# Reshaping a minibinder against 7-cyano-7-deazaguanine synthase

The starting design is an 86-residue minibinder that lays its second helix across bacterial 7-cyano-7-deazaguanine synthase, with a loop and its third helix also making contact. All complexes here are computer models, and the binding outcomes are predictions drawn from them, not measurements.

Target sequence: MAVILLSGGLDSALNLALAARDGKAHLALTMRYGQRAEAPELAASEKLARHYGAEWKSLDVSWLGEVNPTSLTRKGHALPLFQLDELDRLDLGTASAKAVWVANRNGLFLNIAAAYAEALGKTEVFVGFNREEAATFPDNSAAFMEALNRSLSFSTMNQVKIASYTLDWDKPEIMAQAIEAKLPLDLVWSCYEAGPDRCWVCESCKRSERALLSAGAEGKRWLNRMGWKA

Starting binder: QDPRRLTPDEIRAGLRRADRLVDEVDAQIRRGTNPKLPGLTPEDRDFAILYLRARARVARASAELYLRQGNAVAAERVLRRFLAAL

Predicted starting complex, target first:
Amino acid sequence: MAVILLSGGLDSALNLALAARDGKAHLALTMRYGQRAEAPELAASEKLARHYGAEWKSLDVSWLGEVNPTSLTRKGHALPLFQLDELDRLDLGTASAKAVWVANRNGLFLNIAAAYAEALGKTEVFVGFNREEAATFPDNSAAFMEALNRSLSFSTMNQVKIASYTLDWDKPEIMAQAIEAKLPLDLVWSCYEAGPDRCWVCESCKRSERALLSAGAEGKRWLNRMGWKA
Amino acid sequence: QDPRRLTPDEIRAGLRRADRLVDEVDAQIRRGTNPKLPGLTPEDRDFAILYLRARARVARASAELYLRQGNAVAAERVLRRFLAAL
């Protein structure tokens, strides 16, 4: 049995789904750190946890957003906009990273989740790390996870391990696996914005769009159900 | 064996080349002459350099981790993905 770090986004939702398939989905944790998309992330996460029969808790770590005044956590600051062919550009990737970087976010969240895992007698924490984002965000990488697990071997009595079902997958493979697992993609919220609909222009939306387009007709049907505007 | 795959030694050589490219990109950012990062403020240049160095450190560490695990395919993918981003 495990704790799932659940943000409502595709990668974390798939980790919840796969953990549930394996009989490991005990508790899903969602962090409130003042992110722009906090409200839809909480709503998505609660619905996903209920769907898979996991307990759900949200934790107030809003102080993190106060010390990290980025476009991800600051209302009124514009997020970078993307086209599909811009996702791998260094200049846009660097600007997007600055706009959405929250210092030590995964380090803090995973250590909190590990504390919950130990307190509940659980030995695993699942997180939505993936290979595509690891190329852009250093705290999503295999090396980061290895280093964190080495640290946790000292700081948790029961040797809590961080793991990710999606670690070695790019978004197209993650999307294919989500479709095969029958993940309710309409419950997923990956958008950085908190509007009534997904914006389809932020980096996160564009990576989801690229992944769904690569899934052929099934992916296109999901895009239409999710309110995609070409 | 797939003849298009890099050997572990070729991957390590590629990592050394990536280190040199990172140094060149770092210098271009400091001078404000990097063609992919035009018009950065000094503050944004500082972030871009920190971010570049962090990504490079992680790419190197991840590739070496995969090599130690005997997973040259994953190590090669890390290297190629990072070089393409420069």
């Amino acid at each position: 049995m495990a704790v799932i770090l659940l943000s409502g986004g595709l990668d974390s939702a798939l980790n919840l789904a796969l953990a549930a398939r394996d009989g490991k989905a005990h508790l899903a944790l969602t962090m409130r750190y003042g992110q722009r998309a906090e409200a839809p992330e909480l709503a998505a996460s609660e619905k996903l946890a209920r769907h898979y029969g996991a307990e759900w808790k949200s934790l107030d770590v809003s102080w993190l957003g106060e010390v990290n005044p980025t476009s991800l956590t600051r209302k009124g600051h514009a997020l970078p906009l993307f086209q599909l062919d811009e996702l791998d550009r260094l200049d846009l990737g660097t600007a997007s990273a600055k706009a959405v970087w929250v210092a030590n976010r995964n380090g803090l969240f995973l250590n909190i989740a590990a504390a919950y895992a130990e307190a509940l007698g659980k030995t695993e924490v699942f997180v939505g790390f993936n290979r595509e984002e690891a190329a852009t965000f250093p705290d999503n990488s295999a090396a980061f996870m290895e280093a964190l697990n080495r640290s946790l071997s000292f700081s948790t009595m029961n040797q809590v391990k961080i793991a990710s079902y999606t670690l070695d997958w790019d978004k197209p493979e993650i999307m294919a696996q989500a479709i095969e697992a029958k993940l309710p993609l309409d419950l997923v919220w990956s958008c950085y914005e908190a509007g009534p609909d997904r914006c389809w222009v932020c980096e996160s939306c564009k990576r989801s769009e690229r992944a769904l387009l690569s899934a052929g007709a099934e992916g296109k049907r999901w895009l239409n159900r999710m309110g995609w505007k070409a | 064996q797939d003849p298009r795959r890099l050997t572990p030694d070729e991957i390590r050589a590629g990592l050394r080349r990536a280190d040199r490219l990172v140094d060149e990109v770092d210098a271009q950012i400091r001078r404000g002459t990097n063609p992919k990062l035009p018009g950065l403020t000094p503050e944004d240049r500082d972030f871009a350099i920190l971010y570049l160095r962090a990504r490079a450190r992680v790419a190197r560490a991840s590739a070496e981790l995969y090599l130690r695990q005997g997973n040259a395919v994953a190590a090669e993918r890390v290297l190629r993905r990072f070089l393409a981003a420069l």

The binder's loop residues K36 and L37 rest against target L90. Along helix 2, D44, F47 and Y51 meet the target's T94–K98 stretch, R55 and V58 lie by A135–P138, and L65 reaches A142 and E146. On helix 3, R77 and R81 approach target R131. Throughout, residues numbered 90 or higher belong to the target. Each design is compared with the parent, meaning the best design so far.

## Design 1: A61D

Problem: A61, on helix 2, grazes target A143. What does a negative charge do here?

Solution: The modelled interface is essentially unchanged, and the parent stays. D61 also just grazes A143, so the charge probably has little to act on. Elsewhere, R81 gains a hydrogen bond to the R131 backbone, while L37 loses contact with L90.

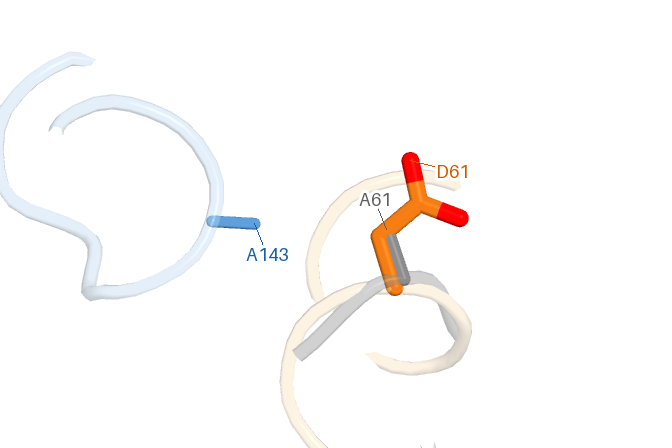
A61D beside target A143, with the old side chain gray, the new one orange and target residues blue. Dashes in these pictures mark polar contacts in a single prediction; a bond that most other predictions lack is treated as absent in the text.

## Design 2: R55L + R81Y

Problem: R55 hydrogen-bonds to the backbone of target A135 and lies against T136 and P138. R81 touches A135 and forms a salt bridge with D170. How do leucine and tyrosine compare?

Solution: The modelled interface deteriorates sharply, and neither mutation is kept. No reliable binding position emerges. Losing either arginine's polar interactions could be responsible.

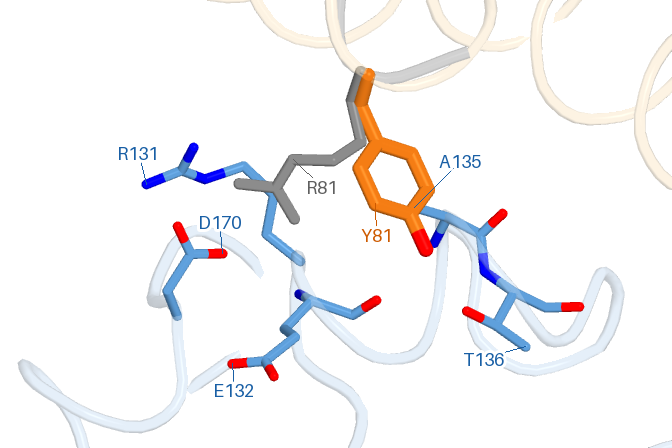
R81Y overlaid on the parent's pose, near target R131, A135 and D170.

## Design 3: E43N + A54P

Problem: On helix 2, E43 lightly touches target K98, and A54 brushes P138. What follows from asparagine and proline?

Solution: The pair is expected to reduce affinity greatly and is dropped. The binder cannot be placed with confidence. Proline lacks the backbone NH that a helix needs and may distort helix 2, although its effect is not isolated.

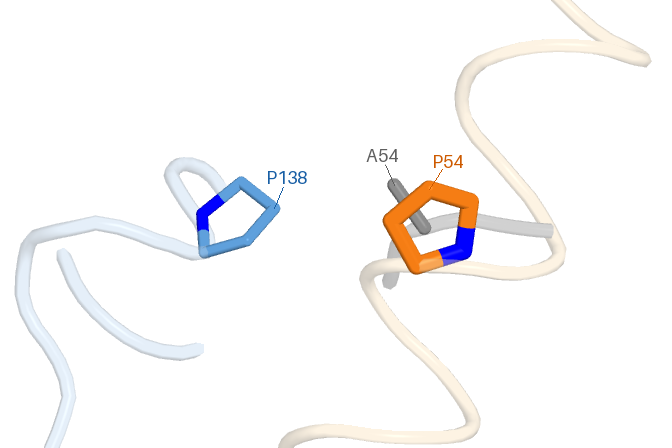
A54P beside target P138.

## Design 4: R55F + L65Y

Problem: R55 contacts target A135, T136 and P138, while L65, farther along helix 2, rests on A142 and E146. What happens when both become aromatic?

Solution: A large deterioration of the modelled interface leaves the parent in place. The binding arrangement is uncertain. Phenylalanine cannot reproduce arginine's charge or hydrogen bonding, but either ring might also fit poorly.

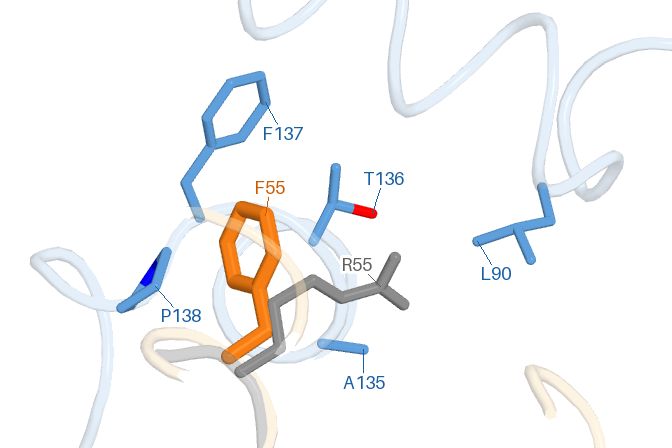
R55F overlaid on the parent's pose, near target L90, A135, T136 and P138.

## Design 5: R55T + R77Q

Problem: R55 bonds to the target's A135 backbone, and R77 lies against the similarly charged R131. What is the effect of neutral polar replacements?

Solution: They are expected to reduce affinity substantially and are not retained. No dependable complex is predicted. Glutamine should remove a repulsion, but any benefit may be outweighed by shortening and neutralizing residue 55.

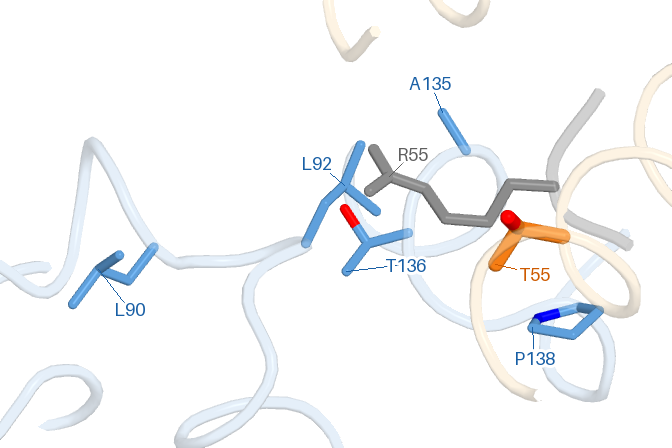
R55T with target L90, A135, T136 and P138.

## Design 6: E43D + S62T

Problem: On helix 2, E43 skims target K98, and S62 skims S141, A142 and A143. How do these conservative mutations fare?

Solution: The modelled interface improves, and this design becomes the parent. D43 and T62 keep the same faint contacts, while R55 loses its hydrogen bond to A135. The contacts do not explain the gain, and neither mutation can be credited alone.

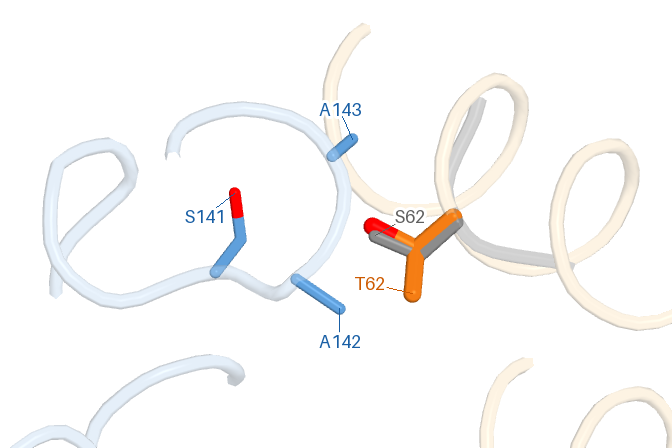
S62T beside target S141, A142 and A143.

## Design 7: F47W + Y51H + A61D

Problem: F47 sits against target T94, A97 and K98. Y51 touches T94, A97 and T136 and hydrogen-bonds to the T136 backbone, while A61 grazes A143. What comes of changing all three?

Solution: The combination is expected to enhance affinity and is carried forward. W47 keeps the old contacts and reaches target W101. H51 retains the backbone bond but gives up tyrosine's packing, and V58 gains contact with S141. Tryptophan's broader ring plausibly covers more nonpolar surface, though the gain belongs to the set. A61D alone made little difference earlier.

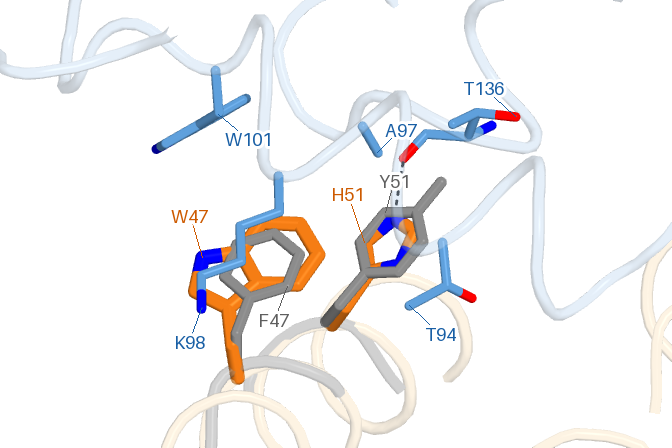
F47W and Y51H with target T94, A97, K98, W101 and T136.

## Design 8: R55A

Problem: In this parent, R55 makes only glancing contact with target L90, A135 and T136. What does trimming it to alanine do?

Solution: The modelled interface deteriorates severely, so arginine stays. The binder no longer has a well-defined placement. This single mutation shows that R55 matters to the prediction more than its sparse contacts suggest.

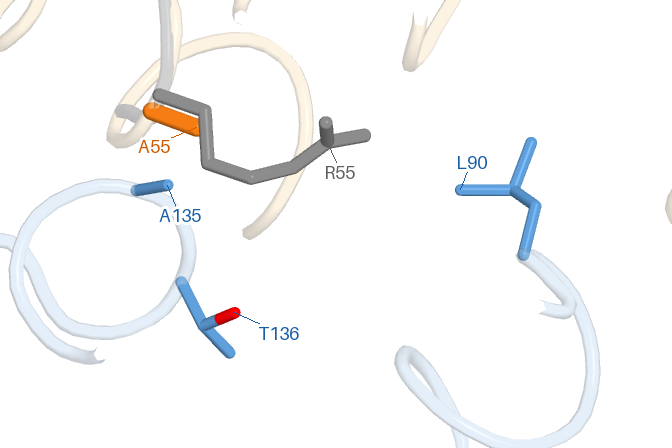
R55A overlaid on the parent's pose, near target L90, A135 and T136.

## Design 9: R55M

Problem: R55 brushes target L90, A135 and T136. How does methionine, long and flexible but uncharged, compare?

Solution: Methionine is expected to reduce affinity greatly and is discarded. Again, no trustworthy complex emerges. A long chain seems insufficient, suggesting a role for arginine's charged, hydrogen-bonding tip.

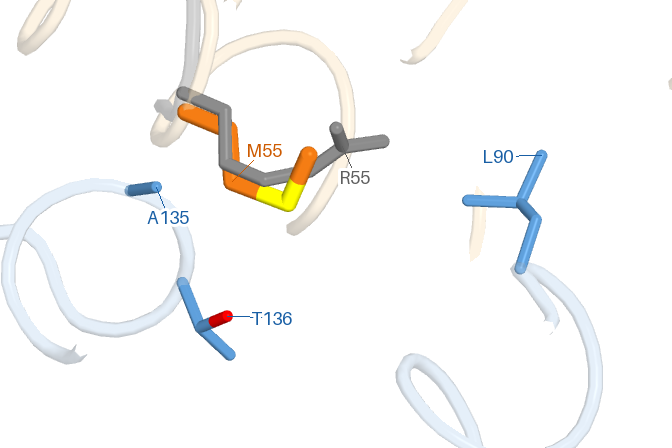
R55M overlaid on the parent's pose, beside target L90, A135 and T136.

## Design 10: K36H + R55H + R77F

Problem: K36 leans on target L90, R55 skims L90, A135 and T136, and R77 sits near the positive R131. What happens when rings replace all three?

Solution: The modelled interface deteriorates steeply, and the parent stands. The new contacts cannot be assigned reliably. Losing R55 may be enough to explain this, leaving the other mutations hard to judge.

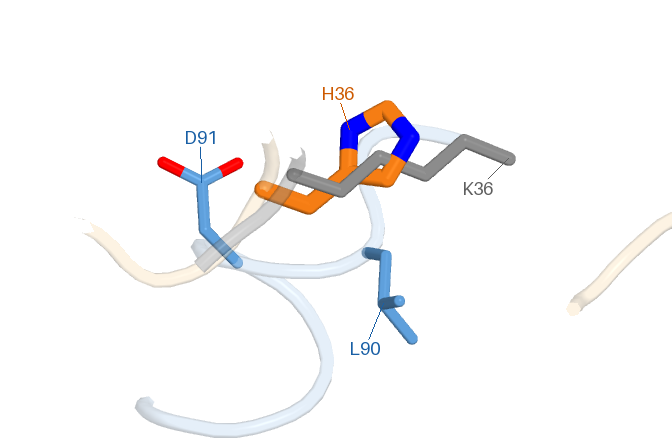
K36H overlaid on the parent's pose, near target L90 and D91.

## Design 11: H51F + R77Y

Problem: H51 hydrogen-bonds to the target's T136 backbone, and R77 lies near R131. What do phenylalanine and tyrosine do in their places?

Solution: The pair is expected to reduce affinity and is set aside. F51 rests against A97 and T136 without the hydrogen bond, and Y77 meets R131. R55 regains its bond to A135 and Y66 gains contact with A142, but the loop slips off L90, and A54 off P138. Those losses or the missing bond at 51 may outweigh the gains.

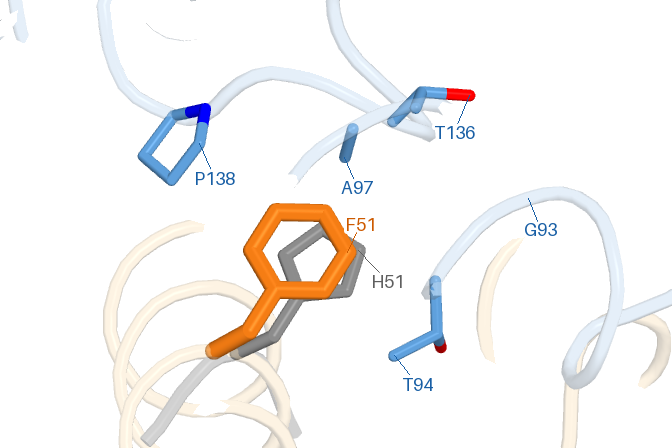
H51F with target T94, A97, T136 and P138.

## Design 12: L37W + D44S + A54E

Problem: L37 touches target L90 and D91, D44 forms a salt bridge with K98, and A54 sits against P138. How does this combination fare?

Solution: The modelled interface deteriorates, and the parent is retained. W37 keeps the loop contacts and adds a hydrogen bond to T94, but S44 only grazes K98, E54 finds no stable contact, and V58 leaves S141. Charged glutamate may suit the nonpolar P138 ring poorly, though no mutation is isolated.

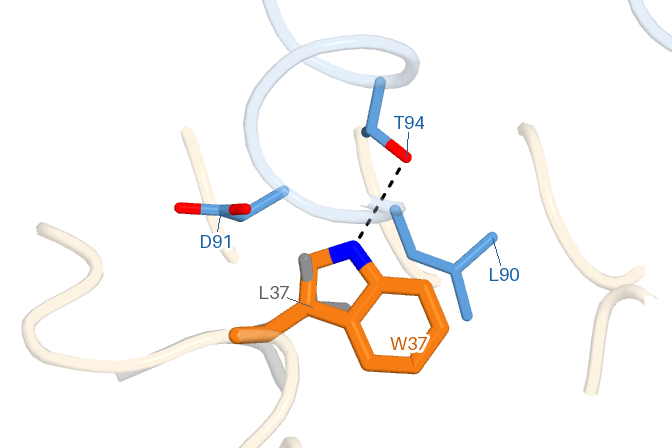
L37W beside target L90, D91 and T94.

## Design 13: R55P + R81K

Problem: R55 lightly contacts target L90, A135 and T136. R81 pairs with D170, touches A135 and bonds to the R131 backbone. What follows from proline and lysine?

Solution: A large reduction in affinity is expected, so neither is adopted. The model settles on no convincing arrangement. Proline removes arginine's side chain and may bend helix 2, obscuring whether lysine could serve at 81.

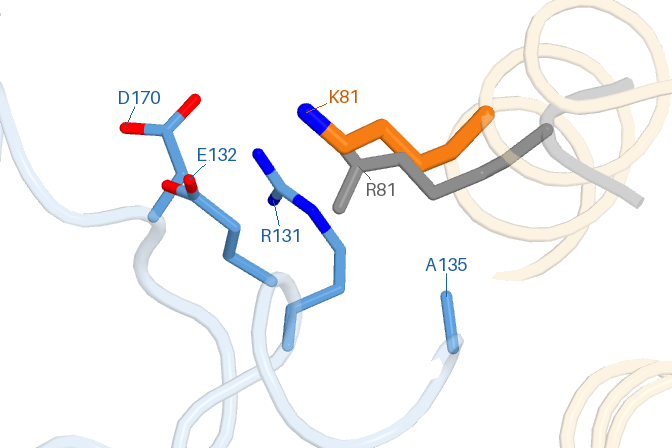
R81K with target R131, E132, A135 and D170.

## Design 14: V58A

Problem: V58, on helix 2, presses against target P138 and S141. What does a smaller side chain do?

Solution: The modelled interface improves greatly, making this the new parent. A58 keeps the P138 contact but not S141, and T62 gains a hydrogen bond to the A143 backbone. Alanine probably lets the helix seat more comfortably, and it also favors helical structure more than branched valine does.

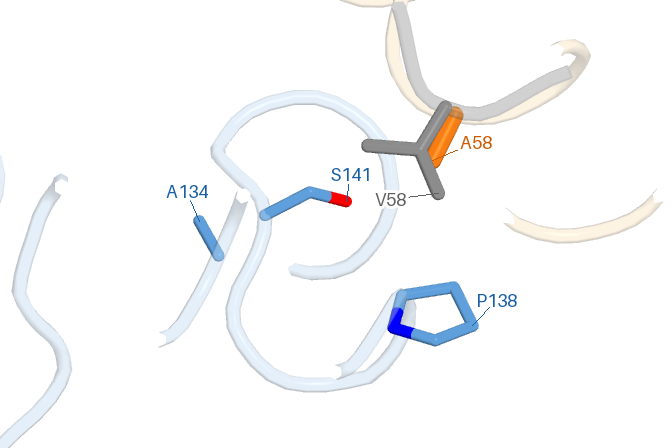
V58A with target A134, P138 and S141.

## Design 15: R55P

Problem: R55 now rests against target T136. What is the effect of proline on its own?

Solution: It is expected to reduce affinity drastically, and R55 remains. The binder's placement becomes unreliable. Helix distortion may contribute, but helix-friendly alanine and methionine also fare badly, so losing arginine is the likelier common cause.

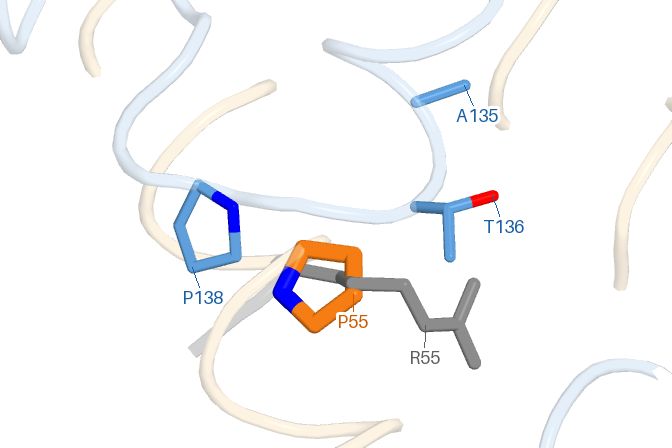
R55P overlaid on the parent's pose, near target A135, T136 and P138.

## Design 16: L37Y + W47Y + A58Y

Problem: L37 contacts target L90 and D91, W47 covers T94, A97, K98 and W101, and A58 meets P138. What happens with tyrosine at each site?

Solution: The modelled interface deteriorates dramatically, and none is kept. No binding position is predicted with confidence. Crowding at 58 would fit the preference for alanine over valine, but the other mutations may contribute.

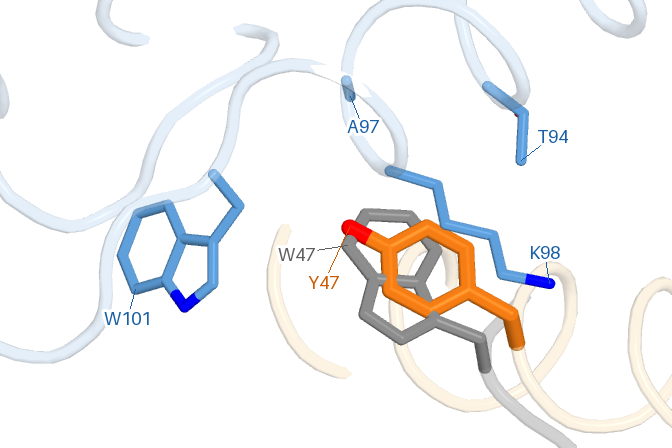
W47Y with target T94, A97, K98 and W101.

## Design 17: L40M + R77I

Problem: Loop residue L40 has no lasting target contact, while R77 lies against the like-charged R131. How do methionine and isoleucine compare?

Solution: Expected affinity stays about level, and the parent is unchanged. M40 brushes T94, and I77 preserves contact with R131. Removing the like-charge pairing brings no evident benefit, so that repulsion may cost little.

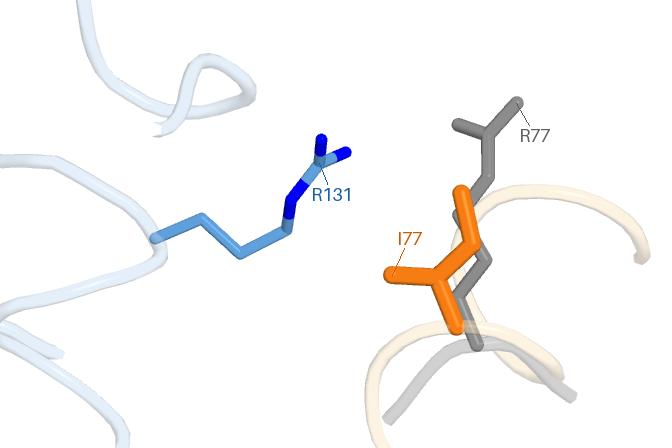
R77I beside target R131.

## Design 18: D44E

Problem: D44 forms a salt bridge with target K98. What does lengthening the acid by one carbon do?

Solution: The modelled interface holds roughly steady, and D44 is kept. E44 makes no persistent target contact, while H51 picks up contact with A97. The salt bridge may contribute little, or the new packing may offset its loss.

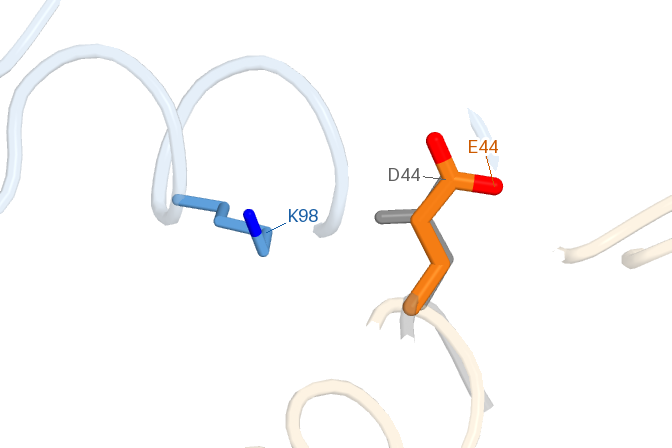
D44E beside target K98.

## The resulting binder

The best overall is design 14, carrying E43D + F47W + Y51H + V58A + A61D + S62T. Its interface is confidently modelled, and together these mutations are expected to enhance affinity greatly over the start.

Final binder: QDPRRLTPDEIRAGLRRADRLVDEVDAQIRRGTNPKLPGLTPDDRDWAILHLRARARAARDTAELYLRQGNAVAAERVLRRFLAAL

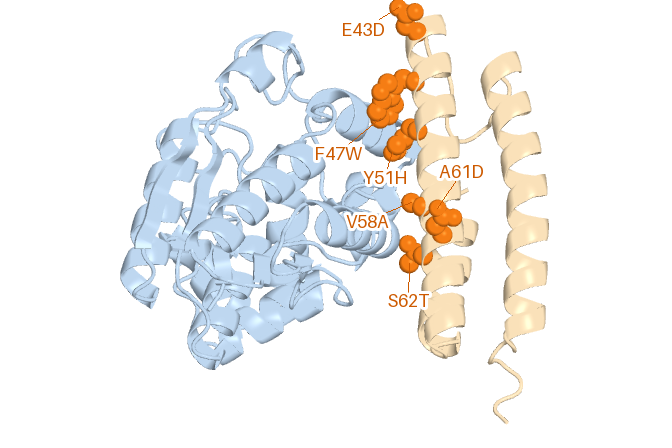
The whole final complex, with the target pale blue, the binder pale orange and side chains that differ from the start as orange spheres.

## What this target wants from a binder

The predictions favor an interface carried by binder helix 2. The clearest preferences are arginine at 55, beside target T136, and a small alanine at 58, against P138. Tryptophan at 47, reaching W101, and histidine at 51, bonding to the T136 backbone, are favored as part of a combination. So are aspartate at 43 and threonine at 62, the latter bonding to the A143 backbone in the final model.

Around this core, the favored design keeps K36 and L37 on target L90, A54 on P138, L65 on A142 and E146, Y66 bonded to D168, and R81 paired with D170, although their individual importance is untested. Positions 44, 61 and 77 appear to tolerate some change.

Above all, the predictions argue against replacing R55, however light its contacts look. With less certainty, because those mutations come in groups, they also disfavor proline or glutamate at 54, a bulky ring at 58, and a side chain at 51 that cannot hydrogen-bond.